The surface we are looking at lies on AhpF from Bacillota. The binder, a helical minibinder of 63 residues, covered the exposed face of one target helix, along with neighbouring loops, the edge of a strand and the very start of the chain. It is a mixed patch, with small polar residues sitting among hydrophobic and charged ones.

Here is the target sequence: MIQVTIPGKGTMTLKVLVLDYNGTLALDGKMFESVKDNLLQLSSFVEIHILTADTYGTVARQCKGLPVEVKVLESLDHTTEKADYLLQFNNQEIIAIGNGANDQLMLERAHLGIAVIGLEGASIQTLLSADLVVNRIEDAFGLLIVTQRLKATLRR

And here is the starting binder: SREARIAELSRLRMQAQADGSALFDRLMALGDSDPEEAARLKQLIIVRAAEGREYVRELEALQ

The predicted pose of the binder on its target:
């Protein structure tokens, strides 16, 4: 678990990390090597789930050997499906990370929602639904690994 | 007792987390110097992470 006490907001105990794939973890379908190292590191602290529309198994092959759960989205309404995926967990324990318009409900429902601008950009609706915005995915993982940064950003 | 089991599972979960973190630090310190040891450390991290998740599921079933 990741536990952090934020002045003015209380203590967060986070156990589940839910990630959008496209535009968040990858460029042109390929996951960065630095992301793979970060996921391995974080797997000691949280259960990791990756959400994808990829029905051809490309993302599953990119994730081979990584300690992550891959969920292939099945409905035409990915915005609702991503948010509903969180219902299986305790909401107060969820970190969600995304960039696109179809991540907005997921980031709003998570206890800690992080929007990543990345190389693709981010939806304004998703930025407004998040608790935090970062430029790069590595910066989002840095907040979770070096929790003093998270405390500094969210303190009141 | 139930309380004793909860305390033991909590200790085991925290130990699995600490062990995984230490194994990851060792993996990063190796760099490219020993690919066989790197593969072994990666597998150990994956195993300890899975053990930690099982302790969490058992704790939730008791609570």
């Amino acid at each position: 678990m990741i536990q952090v006490t934020i002045p003015g907001k209380g203590t967060m105990t986070l156990k589940v990390l839910v990630l959008d794939y496209n535009g968040t973890l990858a460029l042109d379908g390929k996951m960065f090597e630095s992301v793979k190292d970060n996921l391995l590191q974080l797997s000691s602290f949280v259960e990791i789930h990756i959400l994808t529309a990829d029905t051809y198994g490309t993302v599953a092959r990119q994730c081979k050997g990584l300690p992550v759960e891959v969920k292939v989205l099945e409905s035409l309404d990915h915005t609702t499906e991503k948010a509903d995926y969180l219902l299986q967990f305790n909401n107060q324990e969820i970190i969600a990370i995304g960039n696109g318009a179809n991540d907005q409900l997921m980031l709003e429902r998570a206890h800690l929602g992080i929007a990543v601008i990345g190389l693709e950009g981010a939806s304004i609706q998703t930025l407004l639904s998040a608790d935090l915005v970062v430029n790069r995915i590595e910066d989002a993982f840095g907040l979770l690994i070096v929790t003093q940064r998270l405390k500094a950003t969210l303190r009141r | 007792s139930r309380e004793a089991r909860i305390a033991e599972l909590s200790r085991l979960r925290m130990q699995a987390q600490a062990d995984g973190s230490a194994l990851f630090d060792r993996l990063m310190a190796l760099g490219d110097s020993d690919p066989e040891e790197a593969a072994r450390l990666k597998q150990l991290i994956i195993v300890r992470a899975a053990e930690g998740r099982e302790y969490v599921r058992e704790l939730e079933a008791l609570q």

Every structure and every binding effect I describe was computed, and none was measured.

Let me first walk you around the starting interface. On the binder's first helix, Arg13 rested against target Met1. Binder Gln17 hydrogen-bonded to the backbone of that methionine and lay against target Phe45, while binder Phe24 covered target Asp37, Leu40 and Gln41. On the second helix, Lys42 and Ile45 met target Leu40, Ile46 met target Pro67, Ala49 met target Ser43, and Arg53 met target Glu47. Near the end of that helix, binder Glu60 sat close to target Glu93.

At each step, a script made one mutation in the best design so far, which I will call the baseline.

## Step 1: E60D

With E60D, the binder was predicted to hold the target far more tightly. The original glutamate had placed its negative charge near that of target Glu93. Aspartate carries the same charge on a side chain one carbon shorter, and it formed a salt bridge with target Lys15. The likely lesson is that reach matters as much as charge, since the shorter acid found a positive partner. This variant became the baseline.

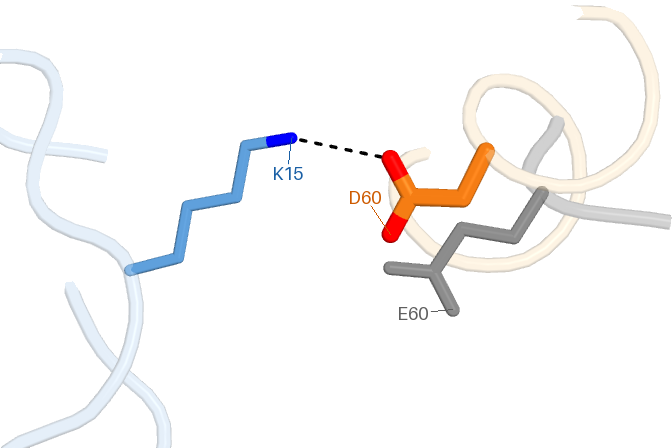
E60D beside target Lys15, with the old side chain in gray, the new one in orange and the target in blue. These views use one predicted model apiece and draw its polar contacts as dashes; the text counts only contacts that most of the models share.

## Step 2: G20N

Now consider G20N. Relative to the baseline, it sharply lowered the predicted affinity. Gly20, on the binder's first helix, had only grazed target Ser44, and with asparagine there the binder could not be placed reliably on the target. Glycine has no side chain to accommodate, so it may have been what let the helices approach closely. Gly20 stayed.

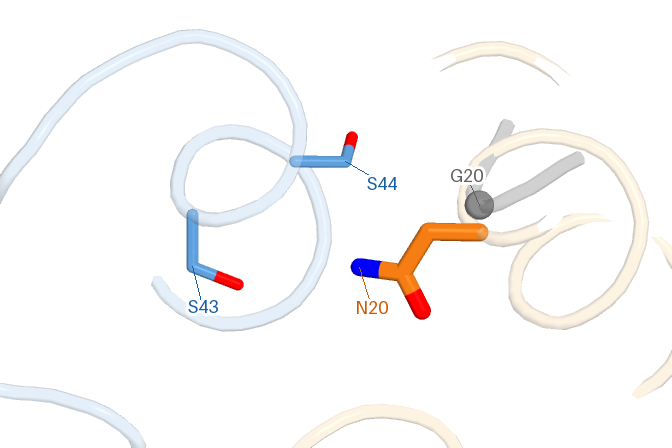
G20N with target Ser43 and Ser44.

## Step 3: A49G

The A49G variant's modelled grip on the target strengthened. Ala49, on the second helix, had pressed against target Ser43, whereas glycine only brushed Ser43 and Ser44. Contacts shifted elsewhere too: binder Ile46 picked up target Leu40, and binder Phe24 let go of it. Glycine usually costs a helix some stability, but here losing a methyl group may have allowed the binder to settle into a better fit. The mutation joined E60D in the baseline.

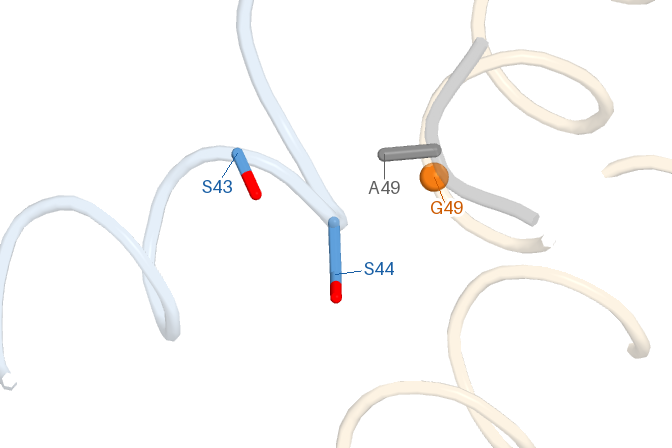
A49G with target Ser43 and Ser44.

## Step 4: I46A

For I46A, the computed effect on binding was unfavorable. From the second helix, Ile46 had spanned target Leu40 and Pro67. Alanine still touched the proline but no longer reached the leucine, and that loss of hydrophobic packing probably explains the decline. The baseline kept its isoleucine.

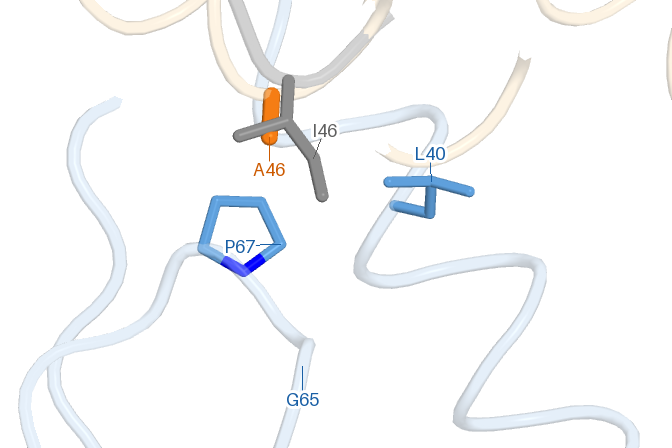
I46A among target Leu40, Gly65 and Pro67.

## Step 5: R13Q

Set against the baseline, R13Q was essentially indistinguishable in predicted binding. Arg13 on the first helix had leaned on target Met1, and glutamine made only glancing contact there. Apparently neither that packing nor the positive charge contributed much. With nothing gained, the mutation was not carried forward.

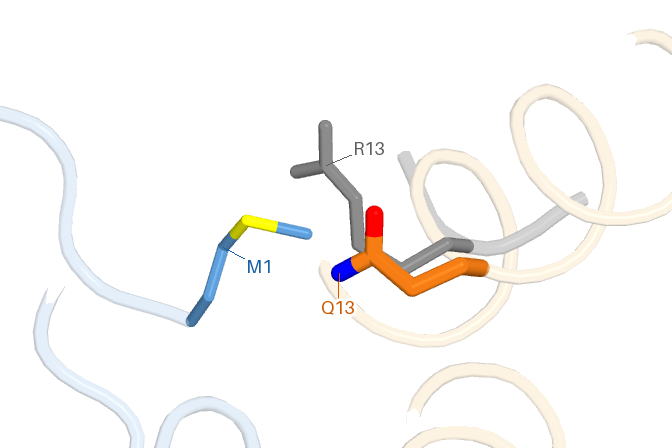
R13Q next to target Met1.

## Step 6: E54Q

With E54Q, the binder appeared in the prediction to bind about as tightly as before. Position 54 lies on the second helix, but neither glutamate nor glutamine kept up any contact with the target. That is presumably why removing the charge mattered so little. The baseline was unchanged.

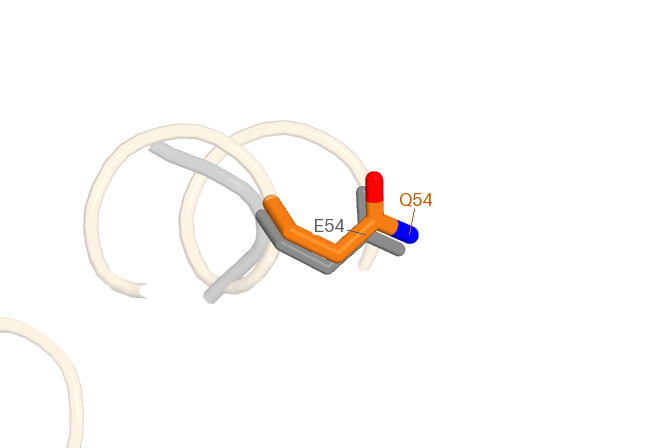
E54Q, with no target residue near enough to be drawn.

## Step 7: G20N

Consider G20N again, this time in a binder carrying Gly49. Its predicted affinity fell far below the baseline's. Where glycine had skimmed target Ser44, asparagine packed against it and formed a hydrogen bond. Meanwhile, binder Gln17 lost its hydrogen bond to the backbone of target Met1. Crowding at position 20 would fit both attempts at this mutation. Notice that a new hydrogen bond can look attractive locally while the interface as a whole suffers. Glycine again stayed.

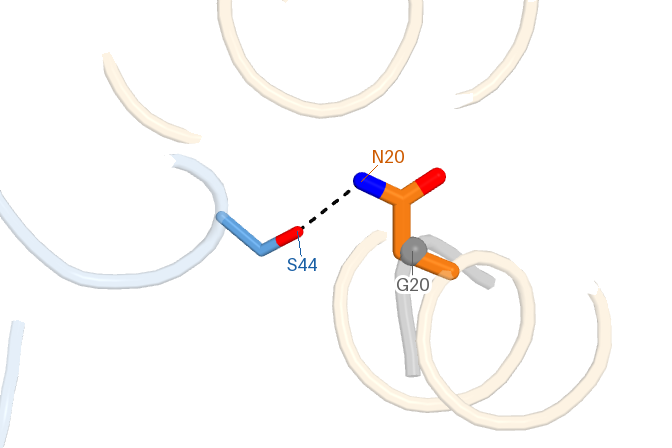
G20N beside target Ser44.

## Step 8: Q17G

The Q17G variant's predicted engagement with the target faded badly. Gln17 had tied the first helix to the backbone of target Met1 while lying against target Phe45. Glycine has no side chain for either job, and no dependable bound arrangement emerged. The missing contacts are a plausible cause, though a more flexible helix could also have contributed. The mutation was dropped.

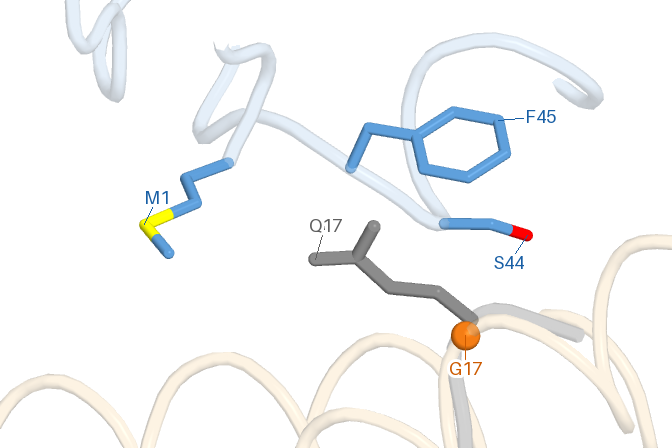
Q17G with target Met1, Ser44 and Phe45.

## Step 9: Q17I

For Q17I, the calculated effect on binding was strongly unfavorable. Isoleucine has bulk, but its side chain cannot form hydrogen bonds. In place of glutamine's contacts with target Met1 and Phe45, it lay against target Thr80, with the binder in a different pose. This suggests that hydrophobic bulk alone could not hold the original arrangement. The baseline retained Gln17.

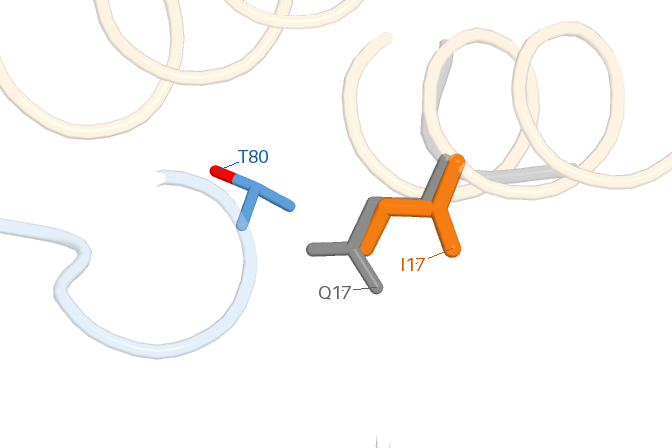
Q17I near target Thr80, with the baseline binder laid onto the variant's pose.

## Step 10: R53L

When R53L was compared with the baseline, its predicted binding was far inferior. In the baseline, Arg53 on the second helix hydrogen-bonded to the backbone of target Ser43 and lay along target Glu47. Leucine is shorter, uncharged and has no side-chain donor, so it was probably a poor match for this polar, acidic spot. The variant found no convincing position on the target and was set aside.

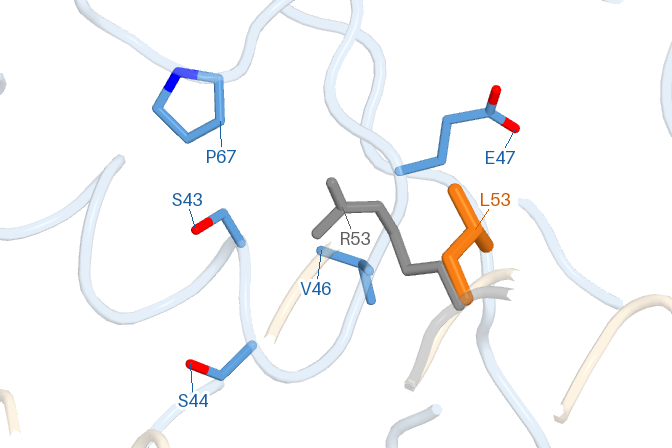
R53L laid onto the baseline's pose, with target Ser43, Ser44, Val46, Glu47 and Pro67.

## Step 11: F24I

With F24I, the binder was expected to bind much less tightly. The ring of Phe24, on the first helix, had lain across target Asp37 and Gln41. With isoleucine, the placement of the binder became uncertain. Both residues are hydrophobic, so I would infer that shape mattered: a broad, flat ring can cover a helix surface that a short, branched side chain cannot. Phe24 remained.

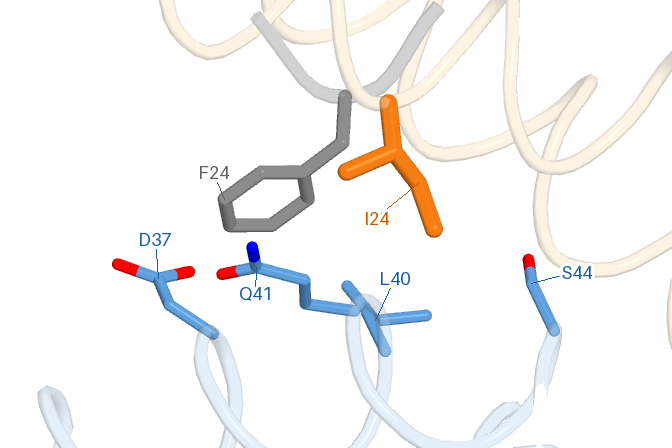
F24I with target Asp37, Leu40, Gln41 and Ser44.

## Step 12: Q17M

The Q17M variant's computed hold on the target weakened greatly. Methionine is close to glutamine in size, and it preserved the packing against target Phe45, but the hydrogen bond to the backbone of target Met1 was gone. Because the packing survived, this is our clearest hint that the value of Gln17 lay largely in its amide. The baseline did not change.

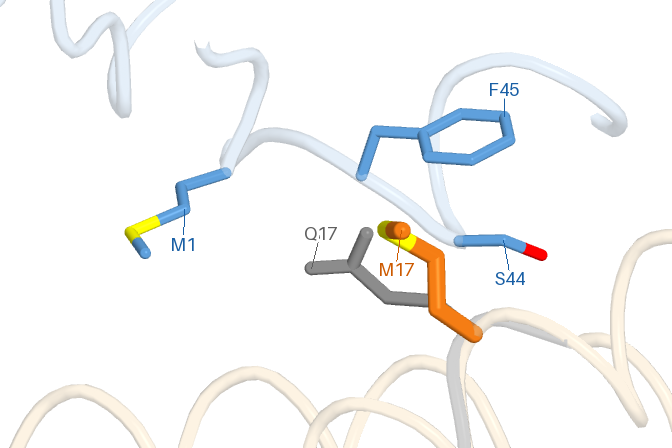
Q17M with target Met1, Ser44 and Phe45.

## Step 13: Q17H

The predicted effect of Q17H on binding was heavily unfavorable. The binder adopted another pose, in which histidine had left target Met1 and Phe45 and only lightly touched target Thr80 and Leu105. Histidine can form hydrogen bonds, but its ring presumably could not present them with glutamine's reach and geometry. Glutamine was kept.

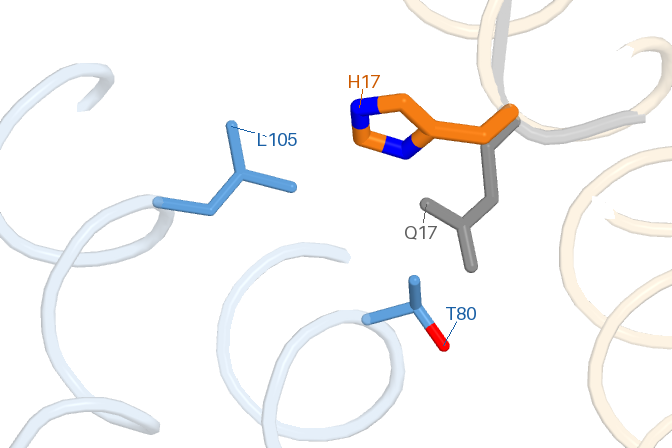
Q17H near target Thr80 and Leu105, with the baseline binder laid onto the variant's pose.

## Step 14: K42I

Take K42I next. Relative to the baseline, the modelled affinity dropped steeply. Lys42 on the second helix had rested on target Leu40, as the long hydrocarbon stem of a lysine can. You might expect isoleucine to suit a leucine neighbour, yet the variant gave no trustworthy pose. Lysine's length, flexibility or charge may have mattered, but the contacts do not explain the result. Lys42 stayed.

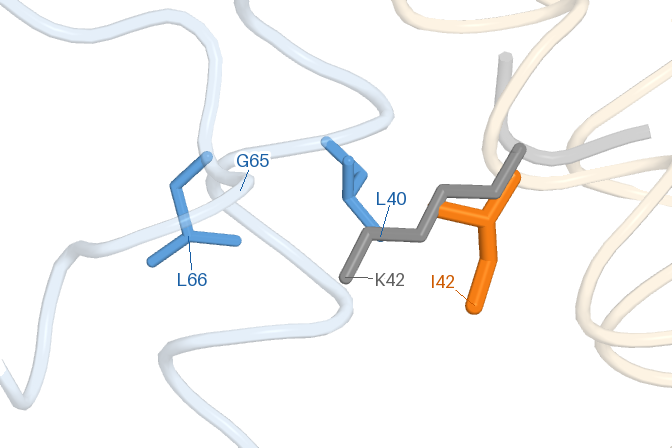
K42I with target Leu40, Gly65 and Leu66.

## Step 15: F24N

Placed beside the baseline, F24N came out far inferior in predicted binding. A polar amide might seem a natural partner for target Asp37 and Gln41, which the phenylalanine had covered, but no reliable complex was obtained. Together with F24I, this points to a need for the ring's size and flatness, since smaller residues fared poorly whether polar or hydrophobic. The mutation was not kept.

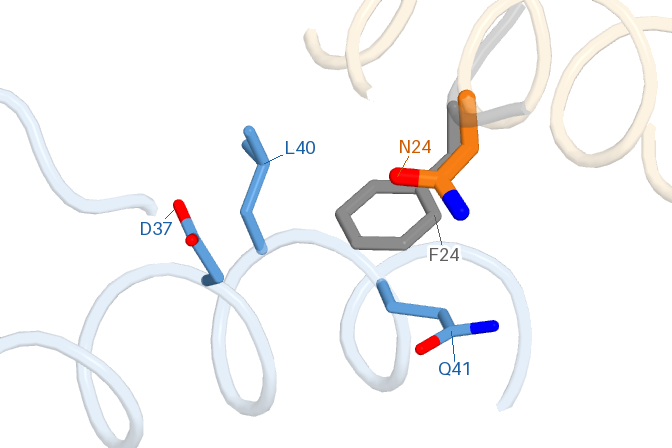
F24N laid onto the baseline's pose, with target Asp37, Leu40 and Gln41.

## Step 16: I45D

With I45D, the binder was predicted to bind far more weakly. Ile45 on the second helix had made hydrophobic contact with target Leu40, and the aspartate variant had no well-defined place on the target. Burying a carboxylate against leucine strips away its water without supplying a partner, and aspartate is also a poor helix former. Either could have contributed. The baseline kept Ile45.

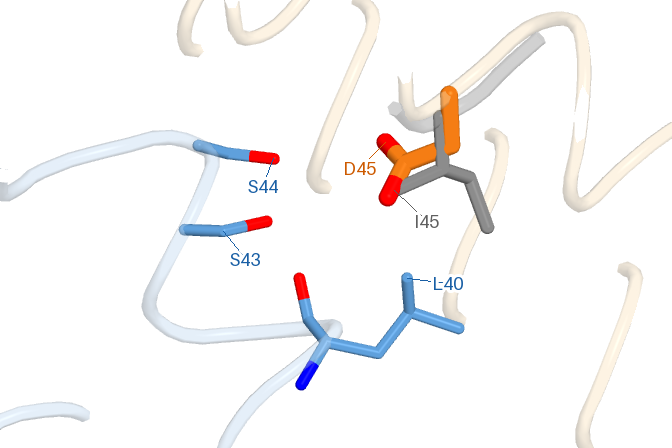
I45D laid onto the baseline's pose, with target Leu40, Ser43 and Ser44.

## What the predictions favor

The best design in this series carried E60D and A49G, and its predicted binding was far better than the starting binder's. Its interface was modelled with confidence, and it also included binder Met28 against target Asp37 and binder Val56 against target Lys15.

Here is its sequence: SREARIAELSRLRMQAQADGSALFDRLMALGDSDPEEAARLKQLIIVRGAEGREYVRELDALQ

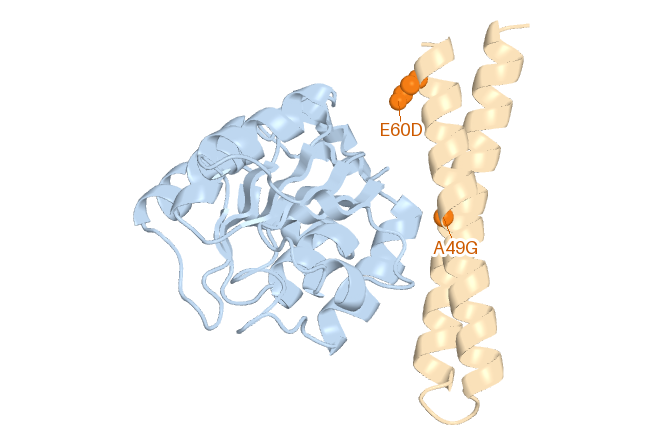
The whole final complex, with the target in pale blue, the binder in pale orange and the changes E60D and A49G as orange spheres.

So what does this target want from a binder? On the first helix, the predictions favor glutamine at position 17, able to reach the backbone of target Met1, and a broad aromatic ring at 24, over target Asp37 and Gln41. On the second, they favor lysine at 42 and bulky hydrophobic residues at 45 and 46 around target Leu40, with arginine at 53 beside target Ser43 and Glu47. At 60 they favor a short acid that can pair with target Lys15, even though Asp60 still lay near target Glu93 in the final model.

Between those contacts, the predictions favor leaving room, with glycine at binder positions 20 and 49 facing the target's serines. Binder positions 13 and 54 each tolerated glutamine and seem less demanding. The changes to avoid, on this evidence, are adding bulk opposite the serines, trimming the hydrophobic side chains, putting an acid against target Leu40, and replacing the residues that hydrogen-bond to the target's backbone.